User: The target is the integration host factor-like helix-two turn-helix domain-containing protein from Rothia.

Target sequence: MSRSGVLTYRHRYYFFRRWEPFVPLSPLTEQARADAREKALLARTHRQEIKQALTNRELTVRQVLDMIDTDPALAKMPVGQMLRALPGIGAVRATKIISELEIAPTRRLGGLGVHQRRKMVEYFNRHTRYFDRARRVKKDN

Starting minibinder: MSEEEMKEKAEMFIKLLAFILEIKSAPPMQNRLMKRVAEAFKDTPYGEKLRELYERLKAAKTDEERKAIIEEAIAYLEEVLAA

Advisor: All structures and binding changes here are computed predictions, not lab measurements.

User: The first round is L16G. Binder Leu16, in helix 1, rests against target Leu42 and Thr45. What does the edit do to predicted binding?

Advisor: It strengthens predicted binding, so this variant becomes the parent sequence. Gly16 only grazes Leu42, but binder Lys24, Pro28 and Met29 gain contacts with target Thr70, Gln63 and Ala53, respectively. Removing bulk may let this version of the binder settle closer elsewhere.

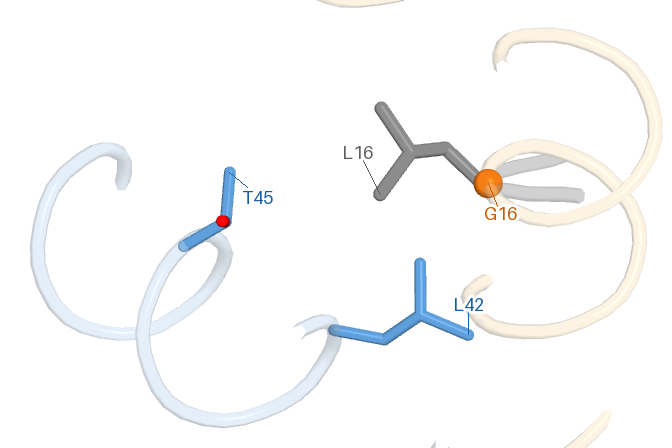
L16G, with the old side chain gray, the new residue orange, and target Leu42 and Thr45 blue. Each close-up shows one of several predicted models, with close polar atoms joined by dashes; the text follows the consensus of the predictions, so the two can differ.

User: Next come R32K and E78D together. Binder Arg32, in helix 2, forms salt bridges with target Glu49 and Glu58, hydrogen-bonds to Gln52 and touches Ala53. Binder Glu78, in helix 4, has no stable contact. Is the pair tolerated?

Advisor: No, predicted affinity falls sharply, and the parent sequence stays. The binder cannot be placed reliably. Lysine may fail to reproduce arginine's polar network, but the two edits cannot be separated.

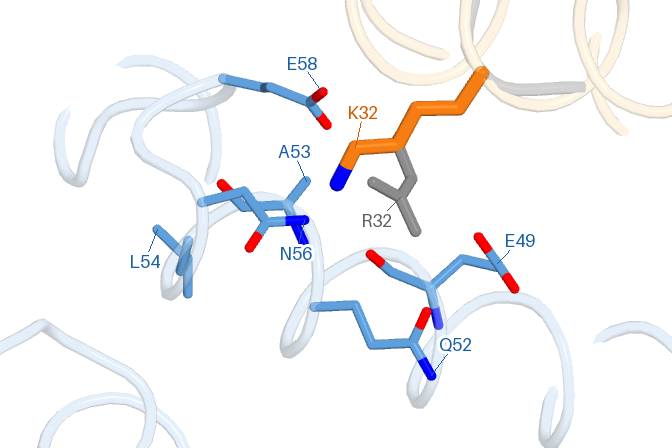
R32K overlaid on the parent's pose, near target Glu49, Gln52, Ala53 and Glu58.

User: G16V replaces the binder glycine that grazes target Leu42. How does it rank against the parent sequence?

Advisor: Below it in predicted binding, so Gly16 stays. Valine also hardly reaches Leu42, while the binder shifts and loses its Pro28 and Met29 contacts with target Gln63 and Ala53. The branched side chain seems to add bulk without useful packing.

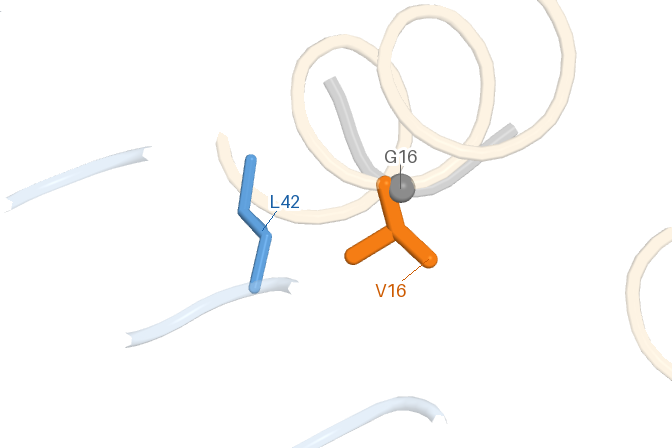
G16V beside target Leu42.

User: Binder Met12, in helix 1, has no lasting target contact. What is the expected effect of M12L?

Advisor: It is expected to diminish binding and is dropped. Leu12 makes no lasting contact either, yet the binder moves, losing the contacts of its Pro28 with target Gln63 and its Met29 with target His46 and Ala53. The contacts do not explain why it moves.

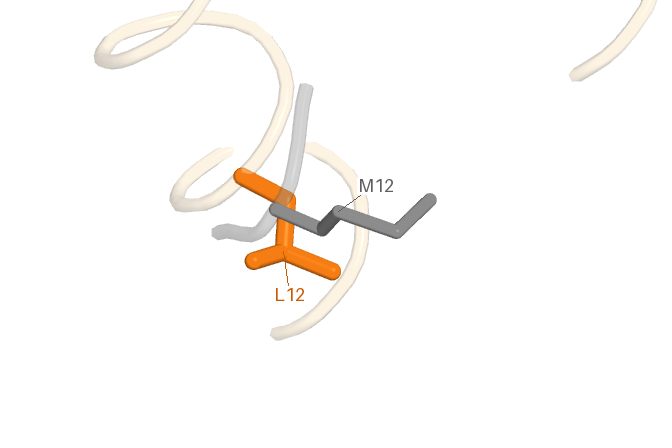
M12L, with no target residue close enough to draw.

User: Binder Glu22, in helix 1, forms a salt bridge with target Lys39. With E22D, is modelled binding tightened or loosened?

Advisor: Loosened, by the prediction, so Glu22 stays. Aspartate keeps the charge but is probably too short for the bridge, which disappears. The binder also shifts, losing contacts with target Thr70 and Glu58.

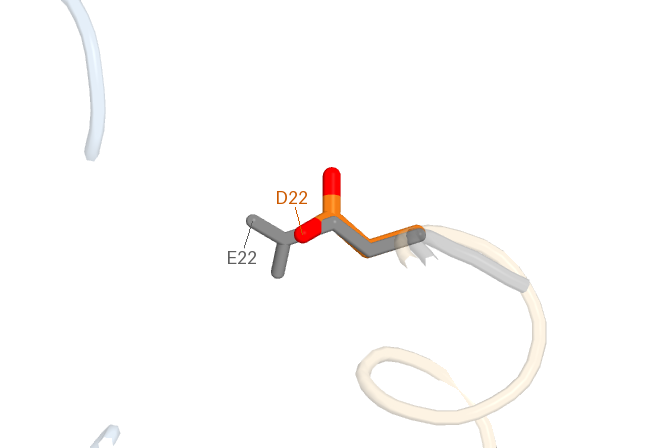
E22D, with the old binder overlaid on the new pose and no target residue close enough to draw.

User: Binder Pro28, in helix 2, lies against target Glu58, Leu59 and Gln63. Does P28N impair predicted binding?

Advisor: Yes, predicted binding is severely impaired, and the edit is dropped. No dependable bound arrangement emerges. Proline may suit this early part of the helix, whereas asparagine is a poor helix former.

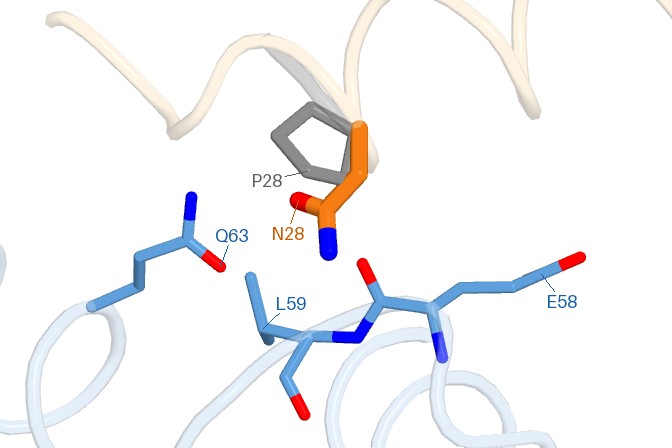
P28N overlaid on the parent's pose, near target Glu58, Leu59 and Gln63.

User: R32V removes the binder arginine that bridges target Glu49 and Glu58 and touches Gln52 and Ala53. What does it do?

Advisor: It strengthens predicted binding and joins the parent sequence. Val32 nestles against target Ala53 and Leu59. The binder repositions, giving up contacts with target Thr70 and Asp71, while its Lys35 and Arg36 form salt bridges with target Glu58. A nonpolar side chain apparently suits this patch, with its neighbors taking over the charge pairing.

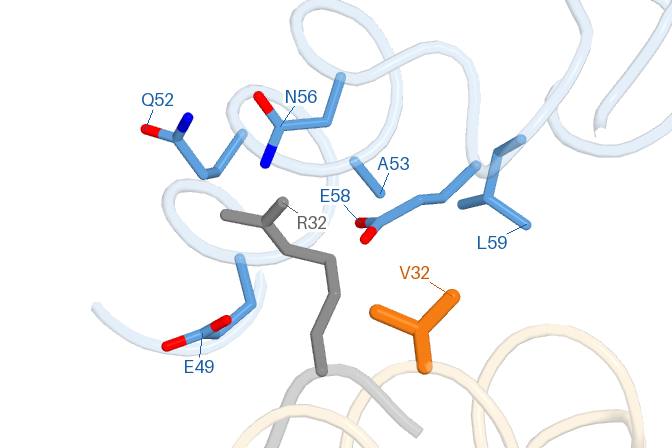
R32V among target Glu49, Gln52, Ala53, Glu58 and Leu59.

User: Binder Ile23, in helix 1, touches target His46. Is I23Q tolerated without loss of predicted affinity?

Advisor: Yes, predicted affinity is about unchanged, and the parent sequence stays. Gln23 hydrogen-bonds to target His46 and Asp71 and touches Pro72. The cost of burying polar groups may offset this, as may binder Glu39 approaching the like charge of target Glu58.

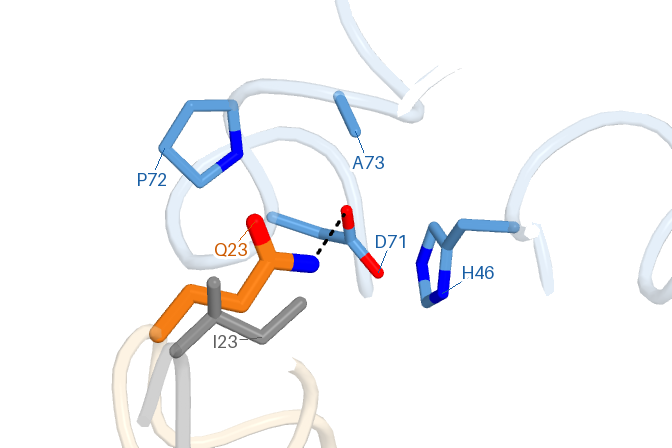
I23Q beside target His46, Asp71 and Pro72.

User: Binder Pro28 now touches only target Gln63. Where does P28H rank?

Advisor: Far below the parent sequence in predicted binding, so it is dropped. His28 touches target Leu59 as well as Gln63, and binder Arg36 reaches target Gln52. These added contacts do not account for the decline.

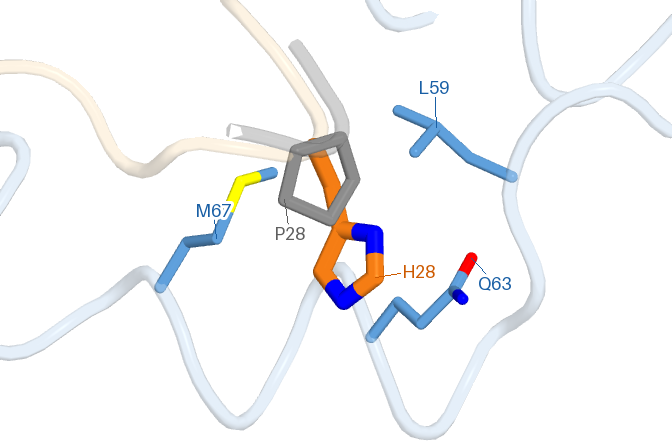
P28H near target Leu59, Gln63 and Met67.

User: Binder Arg36, in helix 2, pairs with target Glu49 and Glu58. What is the expected effect of R36T?

Advisor: It is expected to diminish binding greatly, so Arg36 stays. The binder's placement becomes uncertain. Short, neutral threonine probably cannot reach either glutamate.

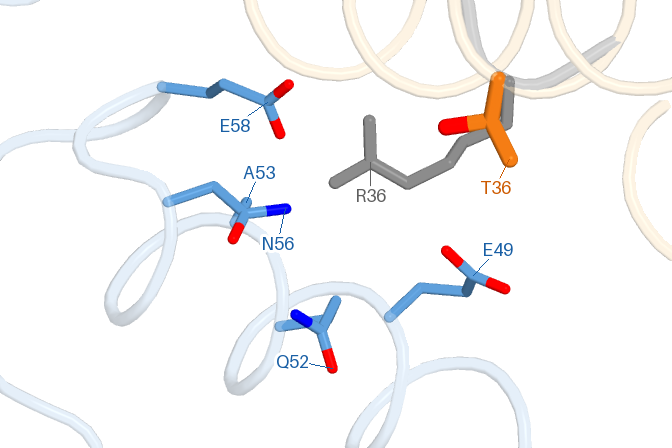
R36T overlaid on the parent's pose, near target Glu49, Gln52 and Glu58.

User: R36H replaces the same doubly bridging arginine. Is modelled binding tightened or loosened?

Advisor: Seemingly neither in the prediction, and the parent sequence stays. In a shifted pose, His36 touches and hydrogen-bonds to target Glu58, which binder Val32 now also contacts. That polar link may compensate for the salt bridges.

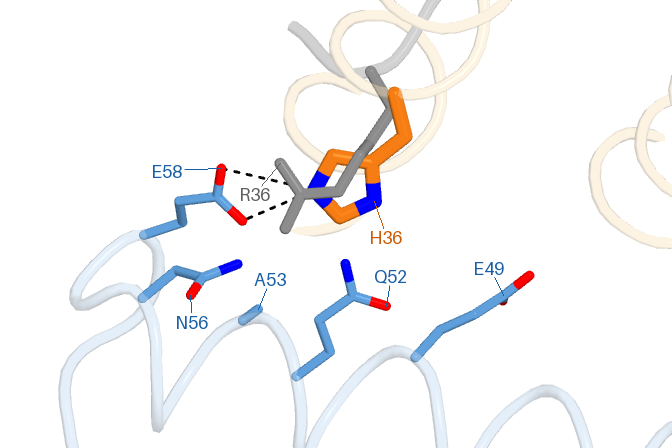
R36H near target Glu49, Gln52 and Glu58.

User: P28L replaces the binder proline next to target Gln63. Does it impair predicted binding?

Advisor: Yes, predicted binding suffers heavily, so Pro28 stays. Leu28 touches target Leu59 and Gln63, and binder Ile23 reaches target Pro72. As with histidine, extra contact does not help, perhaps because a bulky residue fits this part of the helix poorly.

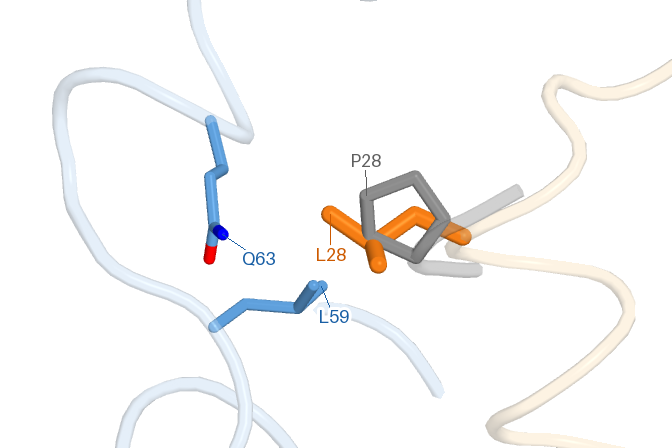
P28L beside target Leu59 and Gln63.

User: This round combines I23V and P28L, where binder Ile23 touches target His46 and binder Pro28 touches target Gln63. What does the pair do?

Advisor: It greatly weakens predicted binding and is dropped. Val23 only brushes target Thr70, while Leu28 meets target Leu59 and Gln63. The binder shifts, its Arg36 touching target Gln52 and hydrogen-bonding to the backbone of target Glu49. P28L alone is similarly damaging, so I23V evidently offers no rescue.

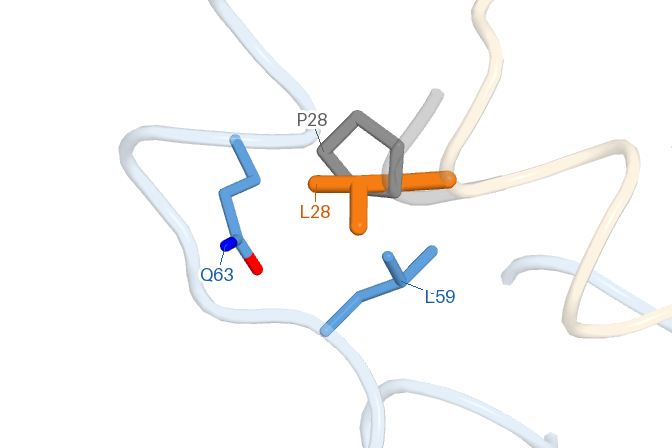
P28L in the double variant, beside target Leu59 and Gln63.

User: Next are F19Y and Y46H. Binder Phe19, in helix 1, sits against target Leu42, Ala43, His46 and Ala73. Binder Tyr46, in helix 3, has no persistent contact. Is the pair tolerated?

Advisor: Yes, and predicted affinity even improves, so both enter the parent sequence. The pose changes, with Tyr19 touching only target His46, and the binder's own His46 making no persistent contact. The contacts leave the gain unexplained, and neither edit can take sole credit.

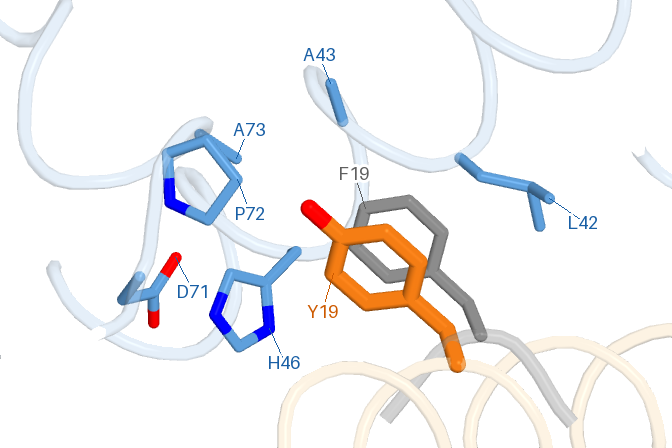
F19Y among target Leu42, Ala43, His46, Asp71 and Ala73.

User: Binder Gly16 now has no stable target contact. How does G16L rank against the parent sequence?

Advisor: Above it in predicted binding, and it is carried forward. Leu16 lies against target Leu42, Thr45 and His46. As the binder shifts, its Met12 reaches target Thr45 and its Tyr19 hydrogen-bonds to target Asp71. This reverses the first round, suggesting that the intervening edits let leucine fit the target helix better.

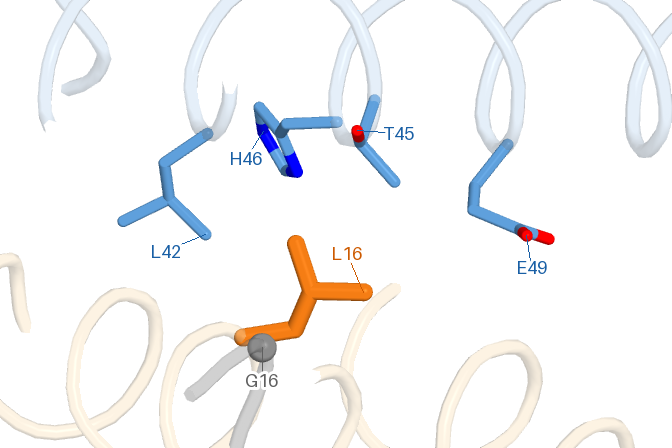
G16L beside target Leu42, Thr45 and His46.

User: Now Y19F and R36M. Binder Tyr19 touches target Leu42 and His46 and hydrogen-bonds to Asp71 and the Ala73 backbone. Binder Arg36 bridges target Glu49 and Glu58 and touches Gln52. What is the expected effect?

Advisor: Binding is expected to diminish greatly, and both are dropped. No reliable complex is predicted. Losing the hydroxyl's hydrogen bonds, the positive charge or both could be responsible.

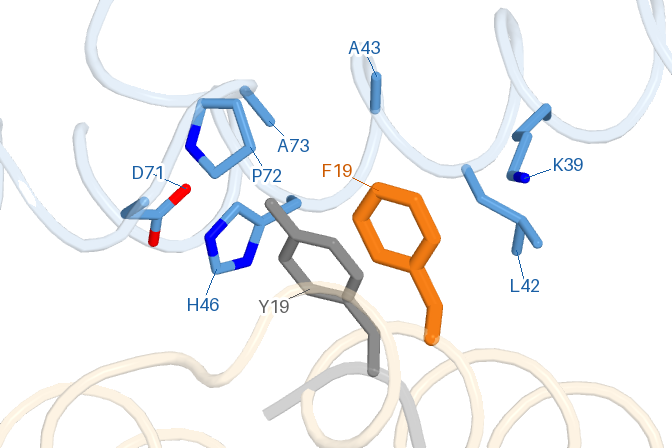
Y19F near target Leu42, His46, Asp71 and Ala73.

User: Binder Pro28 still touches target Gln63. With P28L in the current parent sequence, is modelled binding tightened or loosened?

Advisor: Loosened in the prediction, though less than before, and Pro28 stays. Leu28 again meets target Leu59 and Gln63, but binder Val32 loses target Ala53 and Glu58, and binder Arg36 loses packing against target Glu49. Leucine may unsettle the rest of helix 2.

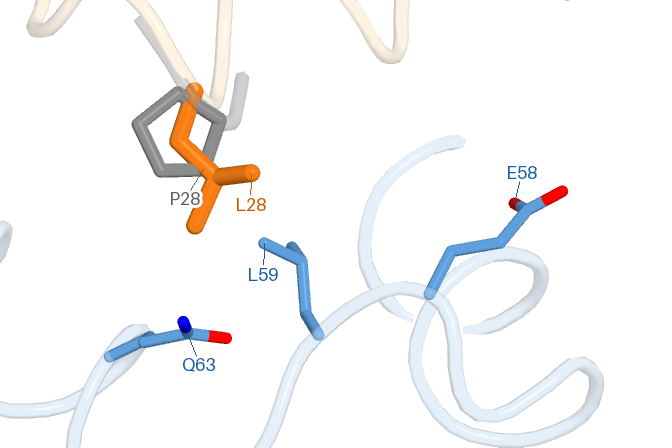
P28L near target Glu58, Leu59 and Gln63.

User: P28E replaces that same proline beside target Gln63. Does it impair predicted binding?

Advisor: No, predicted binding is left about intact, and the parent sequence stays. Glu28 keeps the Gln63 contact in a shifted pose. Proline is thus replaceable here, perhaps because glutamate also suits the beginning of a helix.

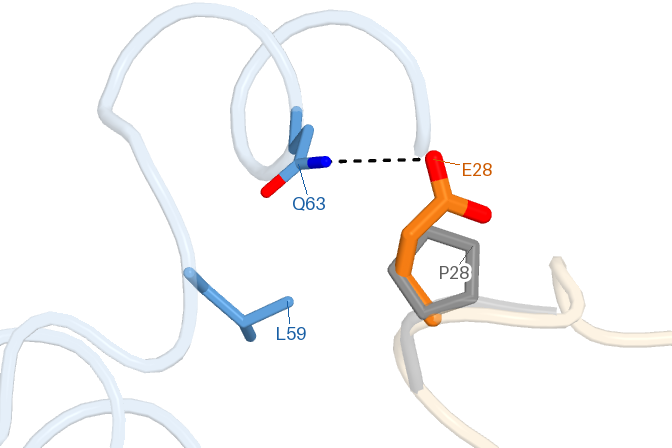
P28E beside target Leu59 and Gln63.

User: Binder Val32 contacts target Ala53, Glu58 and Leu59. What does V32M do?

Advisor: Nothing notable; predicted binding holds steady, so Val32 stays. Met32 touches target Glu49, Ile50, Ala53 and Leu59, and binder Ala26 reaches target Met67. The patch seems to accept a longer nonpolar side chain without rewarding it.

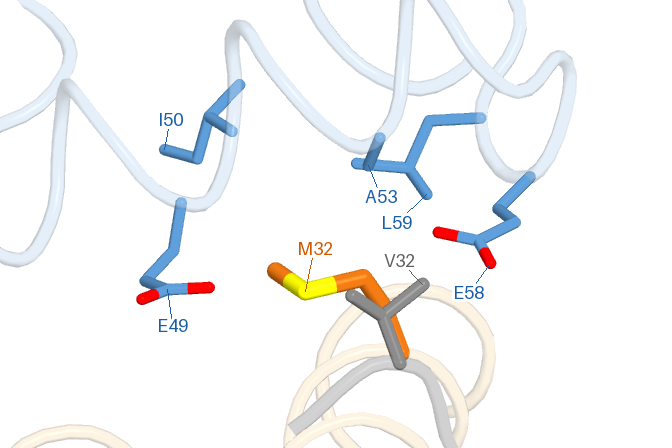
V32M among target Glu49, Ile50, Ala53, Glu58 and Leu59.

User: Which design ranks best overall?

Advisor: The one carrying F19Y, R32V and Y46H, with Leu16 restored. It is predicted to bind far better than the start, with a confidently modelled interface.

Final sequence: MSEEEMKEKAEMFIKLLAYILEIKSAPPMQNVLMKRVAEAFKDTPHGEKLRELYERLKAAKTDEERKAIIEEAIAYLEEVLAA

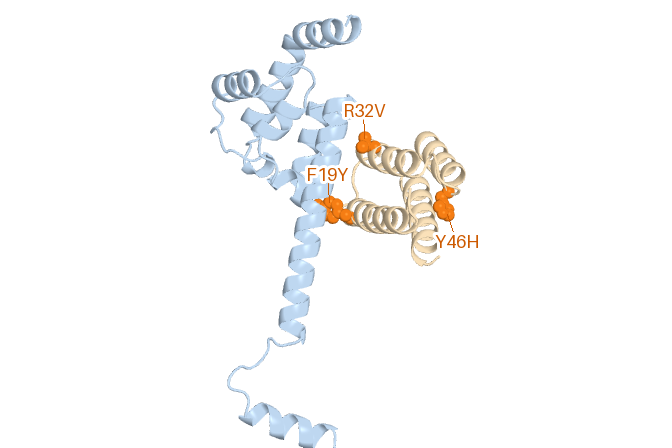
The whole final complex, with the target pale blue, the binder pale orange and the side chains that differ from the start as orange spheres.

User: What does this target want from a binder?

Advisor: On binder helix 1, the predictions favor Leu16 and Tyr19 covering target Leu42 and His46, with the tyrosine hydrogen-bonding to target Asp71 and the Ala73 backbone. Binder Lys15 supplies a positive charge for target Glu38. The preferred size at binder position 16 depends on the other edits.

On helix 2, they favor proline or glutamate at 28, and nonpolar side chains at 29 and 32 against target Ile50, Ala53, Leu59 and Met67. Binder Lys35 and Arg36 meet the target's acidic patch of Glu49 and Glu58, though a hydrogen-bonding histidine also serves at 36.

In the backgrounds tried, the predictions disfavor asparagine, histidine or leucine at binder position 28, threonine at 36, valine at 16, leucine at 12 and aspartate at 22, as well as R32K with E78D and Y19F with R36M. Extra contacts alone are a poor guide to predicted binding.